A nanobody against a DUF1801 domain-containing protein

A glutamate stood out at the chosen site on a DUF1801 domain-containing protein from Alphaproteobacteria, its acidic side chain set among mostly small or nonpolar neighbours. All structures and outcomes described here came from calculation, and none from experiment.

Target sequence: MDSDGRQTWARLLTRFAAEETDVAAGCMMSAEALTFASKVFAFYSTKGGRIGLGCRLGRDYPIASLGLGDWQYLAPFKTKPPMRDWIVAGVGDLEKWPELCALALDLARNGKRPQP

Starting nanobody: QVQLQESGGGLVQAGGSLRLSCAASGNISSFPLLGWYRQAPGKERELVASILSSDVAFYADSVKGRFTISRDNAKNTVYLQMNSLKPEDTAVYYCAANSNGGVVIVGRPDNPYDYWGQGTQVTVSS

Backbone model:
Amino acid sequence: MDSDGRQTWARLLTRFAAEETDVAAGCMMSAEALTFASKVFAFYSTKGGRIGLGCRLGRDYPIASLGLGDWQYLAPFKTKPPMRDWIVAGVGDLEKWPELCALALDLARNGKRPQP
Amino acid sequence: QVQLQESGGGLVQAGGSLRLSCAASGNISSFPLLGWYRQAPGKERELVASILSSDVAFYADSVKGRFTISRDNAKNTVYLQMNSLKPEDTAVYYCAANSNGGVVIVGRPDNPYDYWGQGTQVTVSS
Repeated sequence: MDSDGRQTWARLLTRFAAEETDVAAGCMMSAEALTFASKVFAFYSTKGGRIGLGCRLGRDYPIASLGLGDWQYLAPFKTKPPMRDWIVAGVGDLEKWPELCALALDLARNGKRPQP
Repeated sequence: QVQLQESGGGLVQAGGSLRLSCAASGNISSFPLLGWYRQAPGKERELVASILSSDVAFYADSVKGRFTISRDNAKNTVYLQMNSLKPEDTAVYYCAANSNGGVVIVGRPDNPYDYWGQGTQVTVSS
């Protein structure tokens, strides 16, 4: 189960860094990450023992439209509110990780945010 | 408290090979980015190769096809296999690890690494 998430992330990391213009592999804090033009749009999370794909979708993205069953806003600090421009999709939505990664990249490439 | 120790440097003829090792006192699987840098006399330190915990590796153009970075988490060691060595490869080689820095981009020479080894000398004679 943990290896399924790691294997999926490794495939995404390799594919996006090799195939997408201006996309590079890197790290955000202690997490492996994908960047577009030096800005992180996705990362692999193991925080709190929970495996997940972090994706930057913007503060007001209509998350409900994605049909996710296993997600939360990024909350790296328990004493602070969640960071609402990021979600973490757990392994319950593992088969959706490729499209989430592609969506986050599309939003990063176009400078788009969810509509106000 | 993570210590990095390089070994495997030395004197070698041009066209030869060396394998550098970097042993870590801590668990290297917890470092998302590990790398090798080198510094020749009178030159700035430069990135040679780096590797993510997913084993995705990146190389400087000057060493592509000749050098291979790898890691062995069970042995807590990162390696640099150096083949087809040239006199231009003469330098002190440093192992480095990033554990909790901000955003780092693999292949950027200015990444902030948290831990550095003491270095190992590689000398390639013509």

Residues are numbered sequentially along each chain, without an antibody numbering scheme. At the start, the glutamate, target E32, was hydrogen-bonded to binder S53 and S54 in CDR2. CDR3 ran along the target's A25 to M29, joined backbone to backbone, while CDR1 rested on target C27 and S30. Each trial edited the best design so far, the incumbent, and was compared with it.

The first trial changed V to Y at position 56, in CDR2, and V to I at position 106, in CDR3. The former valine touched target L13, and the latter packed on and backbone-bonded to target A25. The variant came out ahead in the prediction, and both edits were kept. I106 preserved the old contacts, while Y56 also reached target T14 and A25. Its ring probably helped by spanning helix and strand, though neither edit was tested alone.

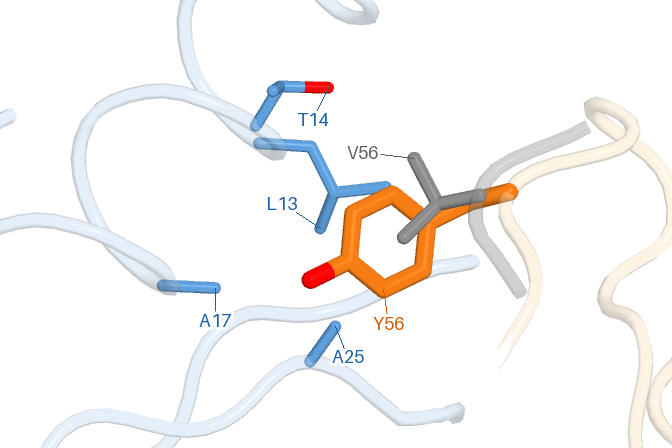
V to Y at position 56 near target L13, T14, A17 and A25, with the old side chain gray, the new one orange and the target blue. Throughout, dashed lines are the polar contacts of just the one model drawn; some don't hold up in repeat predictions, and the text doesn't count them.

The second trial changed L to H at position 52, which lay on target G26, and S to R at position 54, which bonded to target E32. Predicted binding was far weaker, and no reliable pose emerged. Arginine might seem a natural partner for glutamate, but any attraction was evidently insufficient alongside a polar ring replacing leucine.

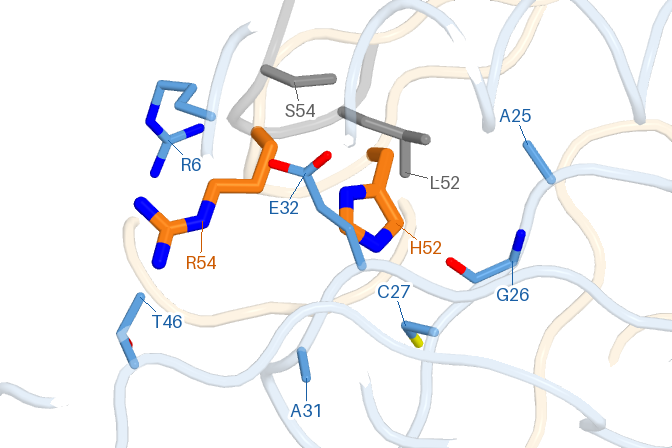
L to H at position 52 and S to R at 54, near target R6, G26 and E32.

The third trial changed Y to F at position 56, N to T at 100 and I to Y at 106. The old residues touched, respectively, target L13, T14 and A25; target S30; and target A25. This design fell far behind in the prediction and could not be placed with confidence. Tyrosine may have crowded the strand pairing, but the blame could not be assigned.

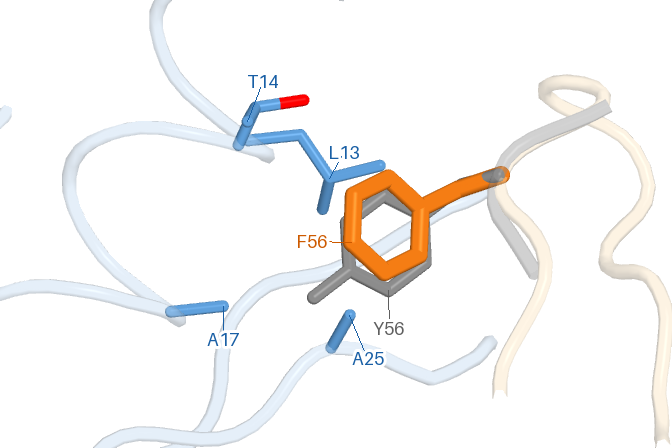
Y to F at position 56, laid onto the incumbent's pose, near target L13, T14 and A25.

In the fourth trial, S became D at position 53, which bonded to target E32, and V became G at position 104, which packed on and backbone-bonded to target C27. The pair was predicted to bind more tightly and was carried forward. D53 formed a salt bridge with target R6, despite lying near the like charge of E32. G104 kept its backbone bond, and binder L33 now reached C27, perhaps using the vacated space. Binder P32 gained target A31, while binder V103 lost target M28.

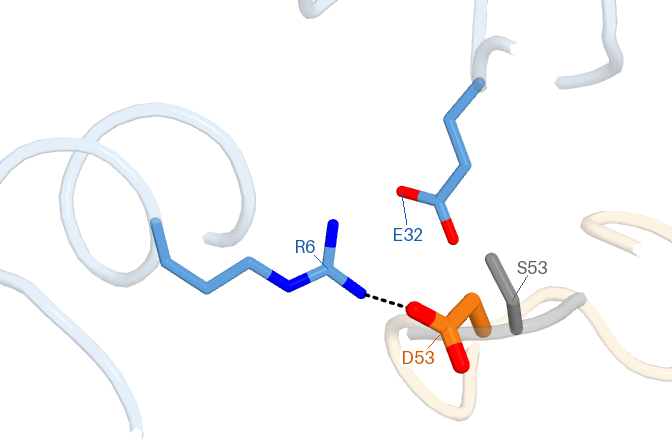
S to D at position 53, near target R6 and E32.

The fifth trial changed P to F at position 32, G to S at 102 and I to F at 105. The proline sat on target C27, S30 and A31, the glycine backbone-bonded to target M29, and the isoleucine touched target S38. The prediction put the variant far behind, with no dependable pose. Every edit added bulk, which may have obstructed the close approach of the backbones.

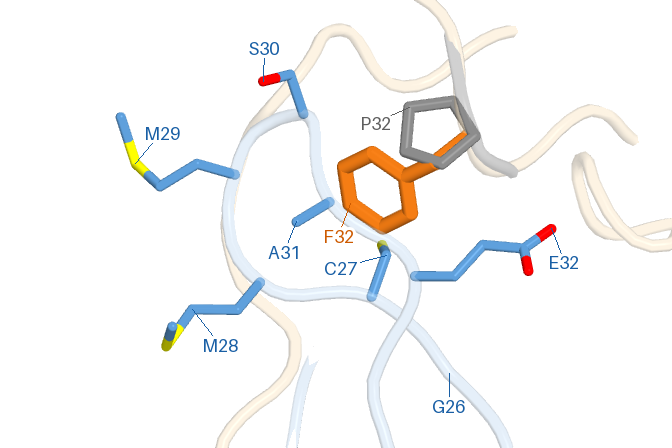
P to F at position 32, laid onto the incumbent's pose, near target C27, S30 and A31.

The sixth trial changed S to G at position 30, D to E at 53 and S to N at 54. Binder S30 only grazed target S30, D53 paired with target R6, and both D53 and S54 bonded to target E32. Much weaker binding was predicted, and the placement became uncertain. The longer acid may have worsened repulsion from E32, although its effect was not isolated.

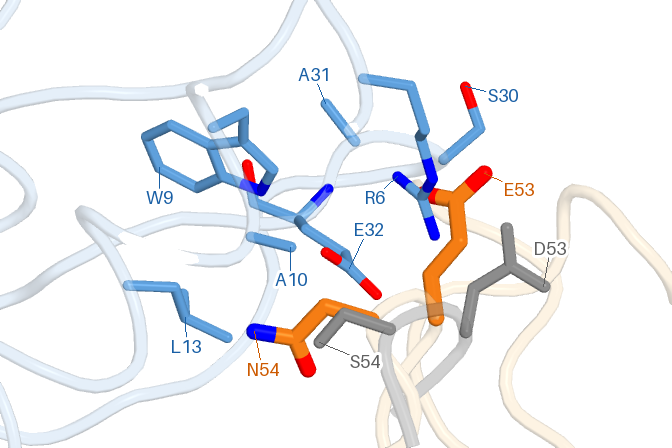
D to E at position 53 and S to N at 54, laid onto the incumbent's pose, near target R6 and E32.

The seventh trial changed P to V at position 32, D to Y at 53 and G to N at 101. The proline touched target C27, S30 and A31, the aspartate engaged target R6 and E32, and the glycine had no steady partner. This combination came out ahead in the prediction and became the incumbent. V32 added target E32 to its contacts, Y53 packed on R6 and E32 while keeping the backbone bond, and N101 brushed target M29. Binder N100 gained packing on M29 and a bond to the target's S30 backbone, and binder R108 bonded to target S38. The salt bridge was thus dispensable, perhaps because packing and relief of repulsion compensated.

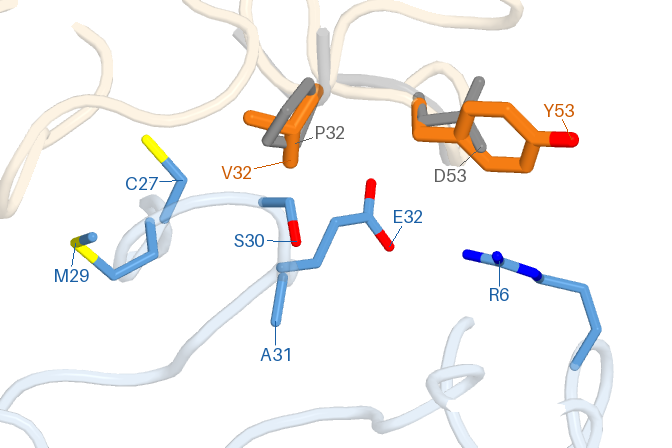
P to V at position 32 and D to Y at 53, near target R6, C27, S30 and E32.

The eighth trial changed S to M at position 54, Y to N at 56 and N to R at 100. These residues had engaged, in order, target E32; target L13, T14, A17 and A25; and target M29 and S30. The variant was predicted to bind far more weakly and found no convincing pose. A small polar residue at 56 plausibly left the largely nonpolar patch uncovered.

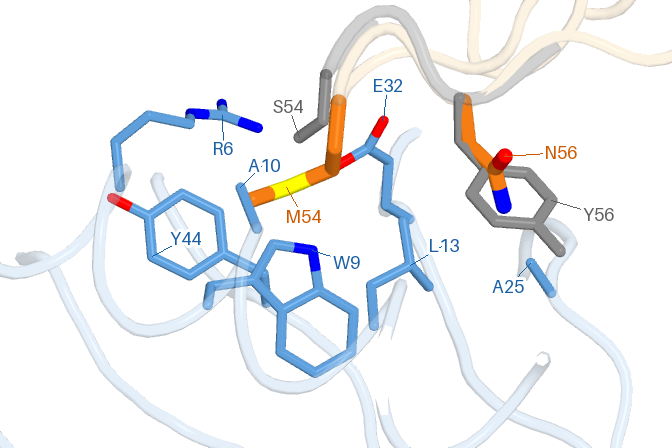
S to M at position 54 and Y to N at 56, laid onto the incumbent's pose, near target L13, A25 and E32.

The ninth trial changed S to Y at position 54, which bonded to target E32, and V to I at position 103, which packed on target V40. It finished far behind in the prediction. With no trustworthy pose, the contacts offered no explanation.

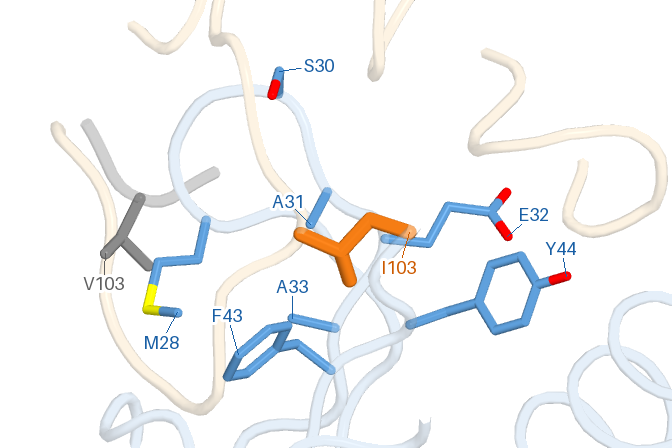
V to I at position 103, laid onto the incumbent's pose, near target M28, A33 and F43.

The tenth trial changed Y to D at position 56, N to Q at 100 and R to M at 108. The tyrosine covered the patch around target L13, the asparagine met target M29 and S30, and the arginine bonded to target S38. Predicted binding dropped steeply, and no pose was secure. Placing a charge against a nonpolar surface was a likely cost.

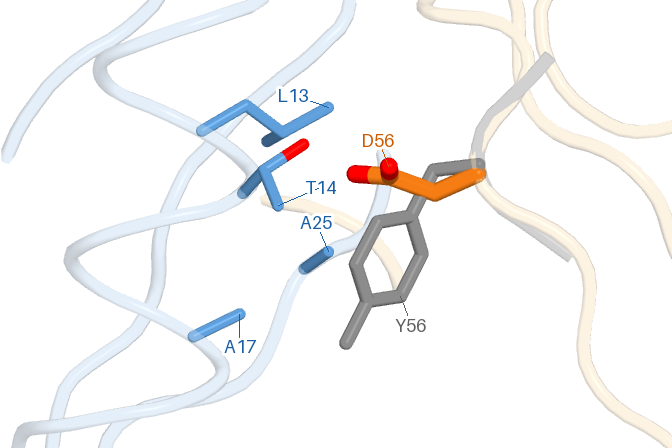
Y to D at position 56, laid onto the incumbent's pose, near target L13, T14, A17 and A25.

The eleventh trial changed S to Y at position 54, D to G at 55 and G to N at 107. Only the serine had a steady partner, target E32. Tighter binding was predicted, and all three edits were retained. Y54 kept the backbone bond to E32 and packed on target R6, E32 and Y44, while G55 grazed E32 and N107 grazed target A24. Binder Y53 lost R6, Y56 lost target A17, and N100 lost its hydrogen bond. Since the ninth trial also contained Y54, either I103 had been the problem there or the ring needed its new companions, perhaps the flexible G55.

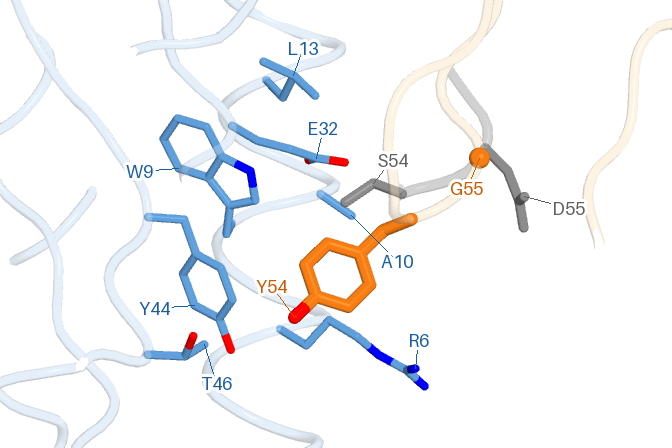
S to Y at position 54 and D to G at 55, near target R6, E32 and Y44.

The twelfth trial changed L to I at position 52, G to L at 102 and I to L at 106. The leucine lay on target A25, G26 and E32, while the other two backbone-bonded to target M29 and A25, respectively. The design came out far behind in the prediction, without a settled pose. Bulk at 102 or altered branching may have disturbed the fit.

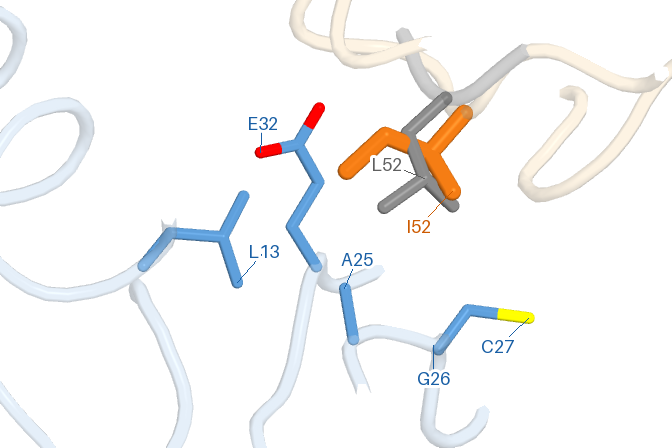
L to I at position 52, laid onto the incumbent's pose, near target A25, G26 and E32.

The thirteenth trial changed G to I at position 104 and I to V at 106, which backbone-bonded to target C27 and A25, respectively. It was predicted to bind much more weakly. Both bonds survived, I104 packed on C27, and binder Y56 and V103 regained target A17 and M28. However, binder L33 lost C27 and L52 lost A25. This partly mirrored the fourth trial, suggesting that a side chain at 104 displaced L33.

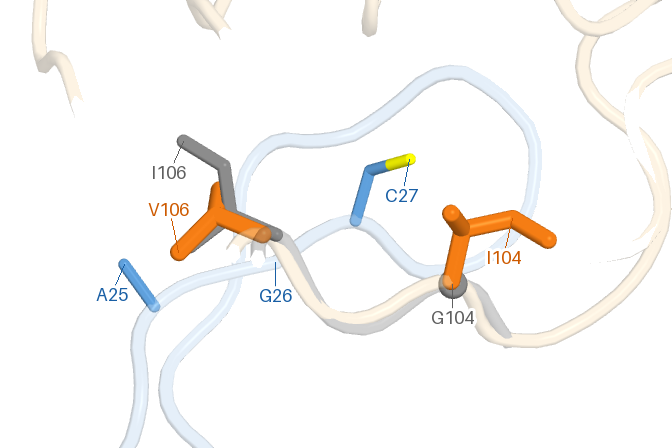
G to I at position 104 and I to V at 106, near target A25, G26 and C27.

The fourteenth trial changed Y to P at position 54, which touched target R6, E32 and Y44, and I to P at 105, which touched target S38. The prediction left it far behind, with its position unresolved. Proline lacks a backbone NH and restricts the chain, which could have disrupted either loop.

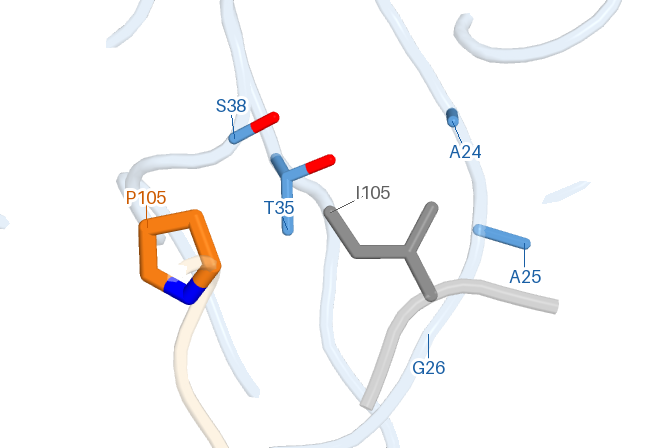
I to P at position 105, laid onto the incumbent's pose, near target A25, T35 and S38.

The fifteenth trial changed L to V at position 52, G to P at 102 and R to S at 108. The leucine covered target A25, G26 and E32, the glycine bonded to target M29, and the arginine no longer had a steady contact. Far weaker binding was predicted. P102 kept the backbone bond and S108 made no lasting contact, but V52 reached only E32, and binder N100 lost target S30. Valine was probably too short, and new contacts with target A17 and A31 did not compensate.

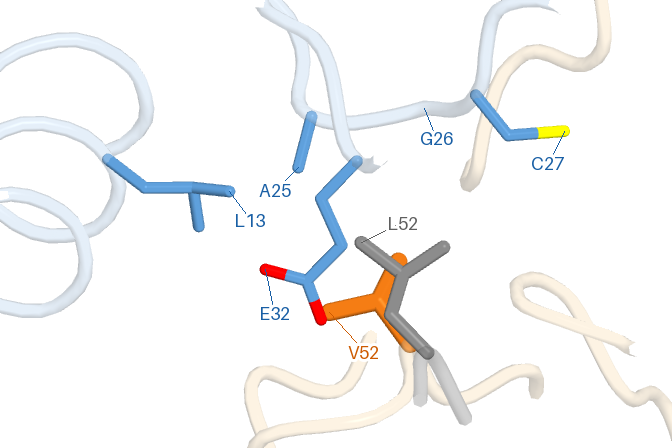
L to V at position 52, near target A25, G26 and E32.

The sixteenth trial changed L to I at position 52, again from its seat on target A25, G26 and E32, and Y to F at 56, which covered target L13, T14 and A25. These edits came out far behind in the prediction. I52 lost A25, F56 traded L13 for target A17, and binder Y53 lost its backbone bond to E32. Even conservative replacements apparently shifted CDR2.

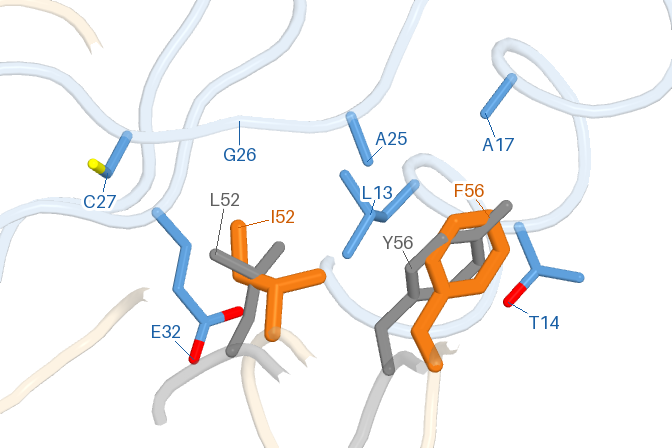
L to I at position 52 and Y to F at 56, near target L13, A17, A25 and E32.

The seventeenth trial changed L to Q at position 33, which packed on target C27, and V to L at 103, which packed on target V40. The variant was predicted to bind far more weakly and lacked a credible pose. Polarity beside C27 or crowding near V40 could have been responsible.

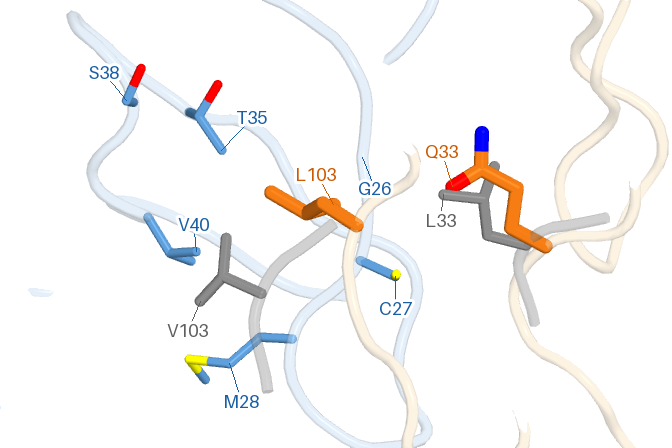
L to Q at position 33 and V to L at 103, laid onto the incumbent's pose, near target C27, M28 and V40.

The best design was therefore that of the eleventh trial, which also carried edits from the first, fourth and seventh. It stood far ahead of the start in the prediction, with a confidently modelled interface.

Final nanobody: QVQLQESGGGLVQAGGSLRLSCAASGNISSFVLLGWYRQAPGKERELVASILYYGYAFYADSVKGRFTISRDNAKNTVYLQMNSLKPEDTAVYYCAANSNNGVGIINRPDNPYDYWGQGTQVTVSS

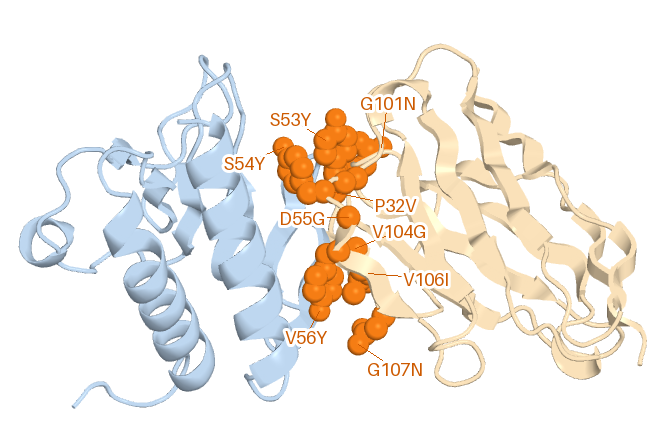
The final complex, with the target pale blue, the binder pale orange and side chains that differ from the start as orange spheres.

Against this target, the predictions favored a CDR3 paired backbone to backbone with target M29, C27 and A25 through binder G102, G104 and I106, with V103 on target V40 and I105 on target S38. They favored nonpolar V32 and L33 against target C27, and leucine's reach at binder position 52. Tyrosines at 53 and 54 kept backbone bonds to target E32, the latter also covering target R6 and Y44, while tyrosine at 56 covered target L13, T14 and A25. The predictions disfavored designs with added bulk at 102, 103 or 105, a branched side chain restored at 104, replacements for L52, or small polar residues at 56. Because edits always came in groups, these preferences remained inferences about combinations.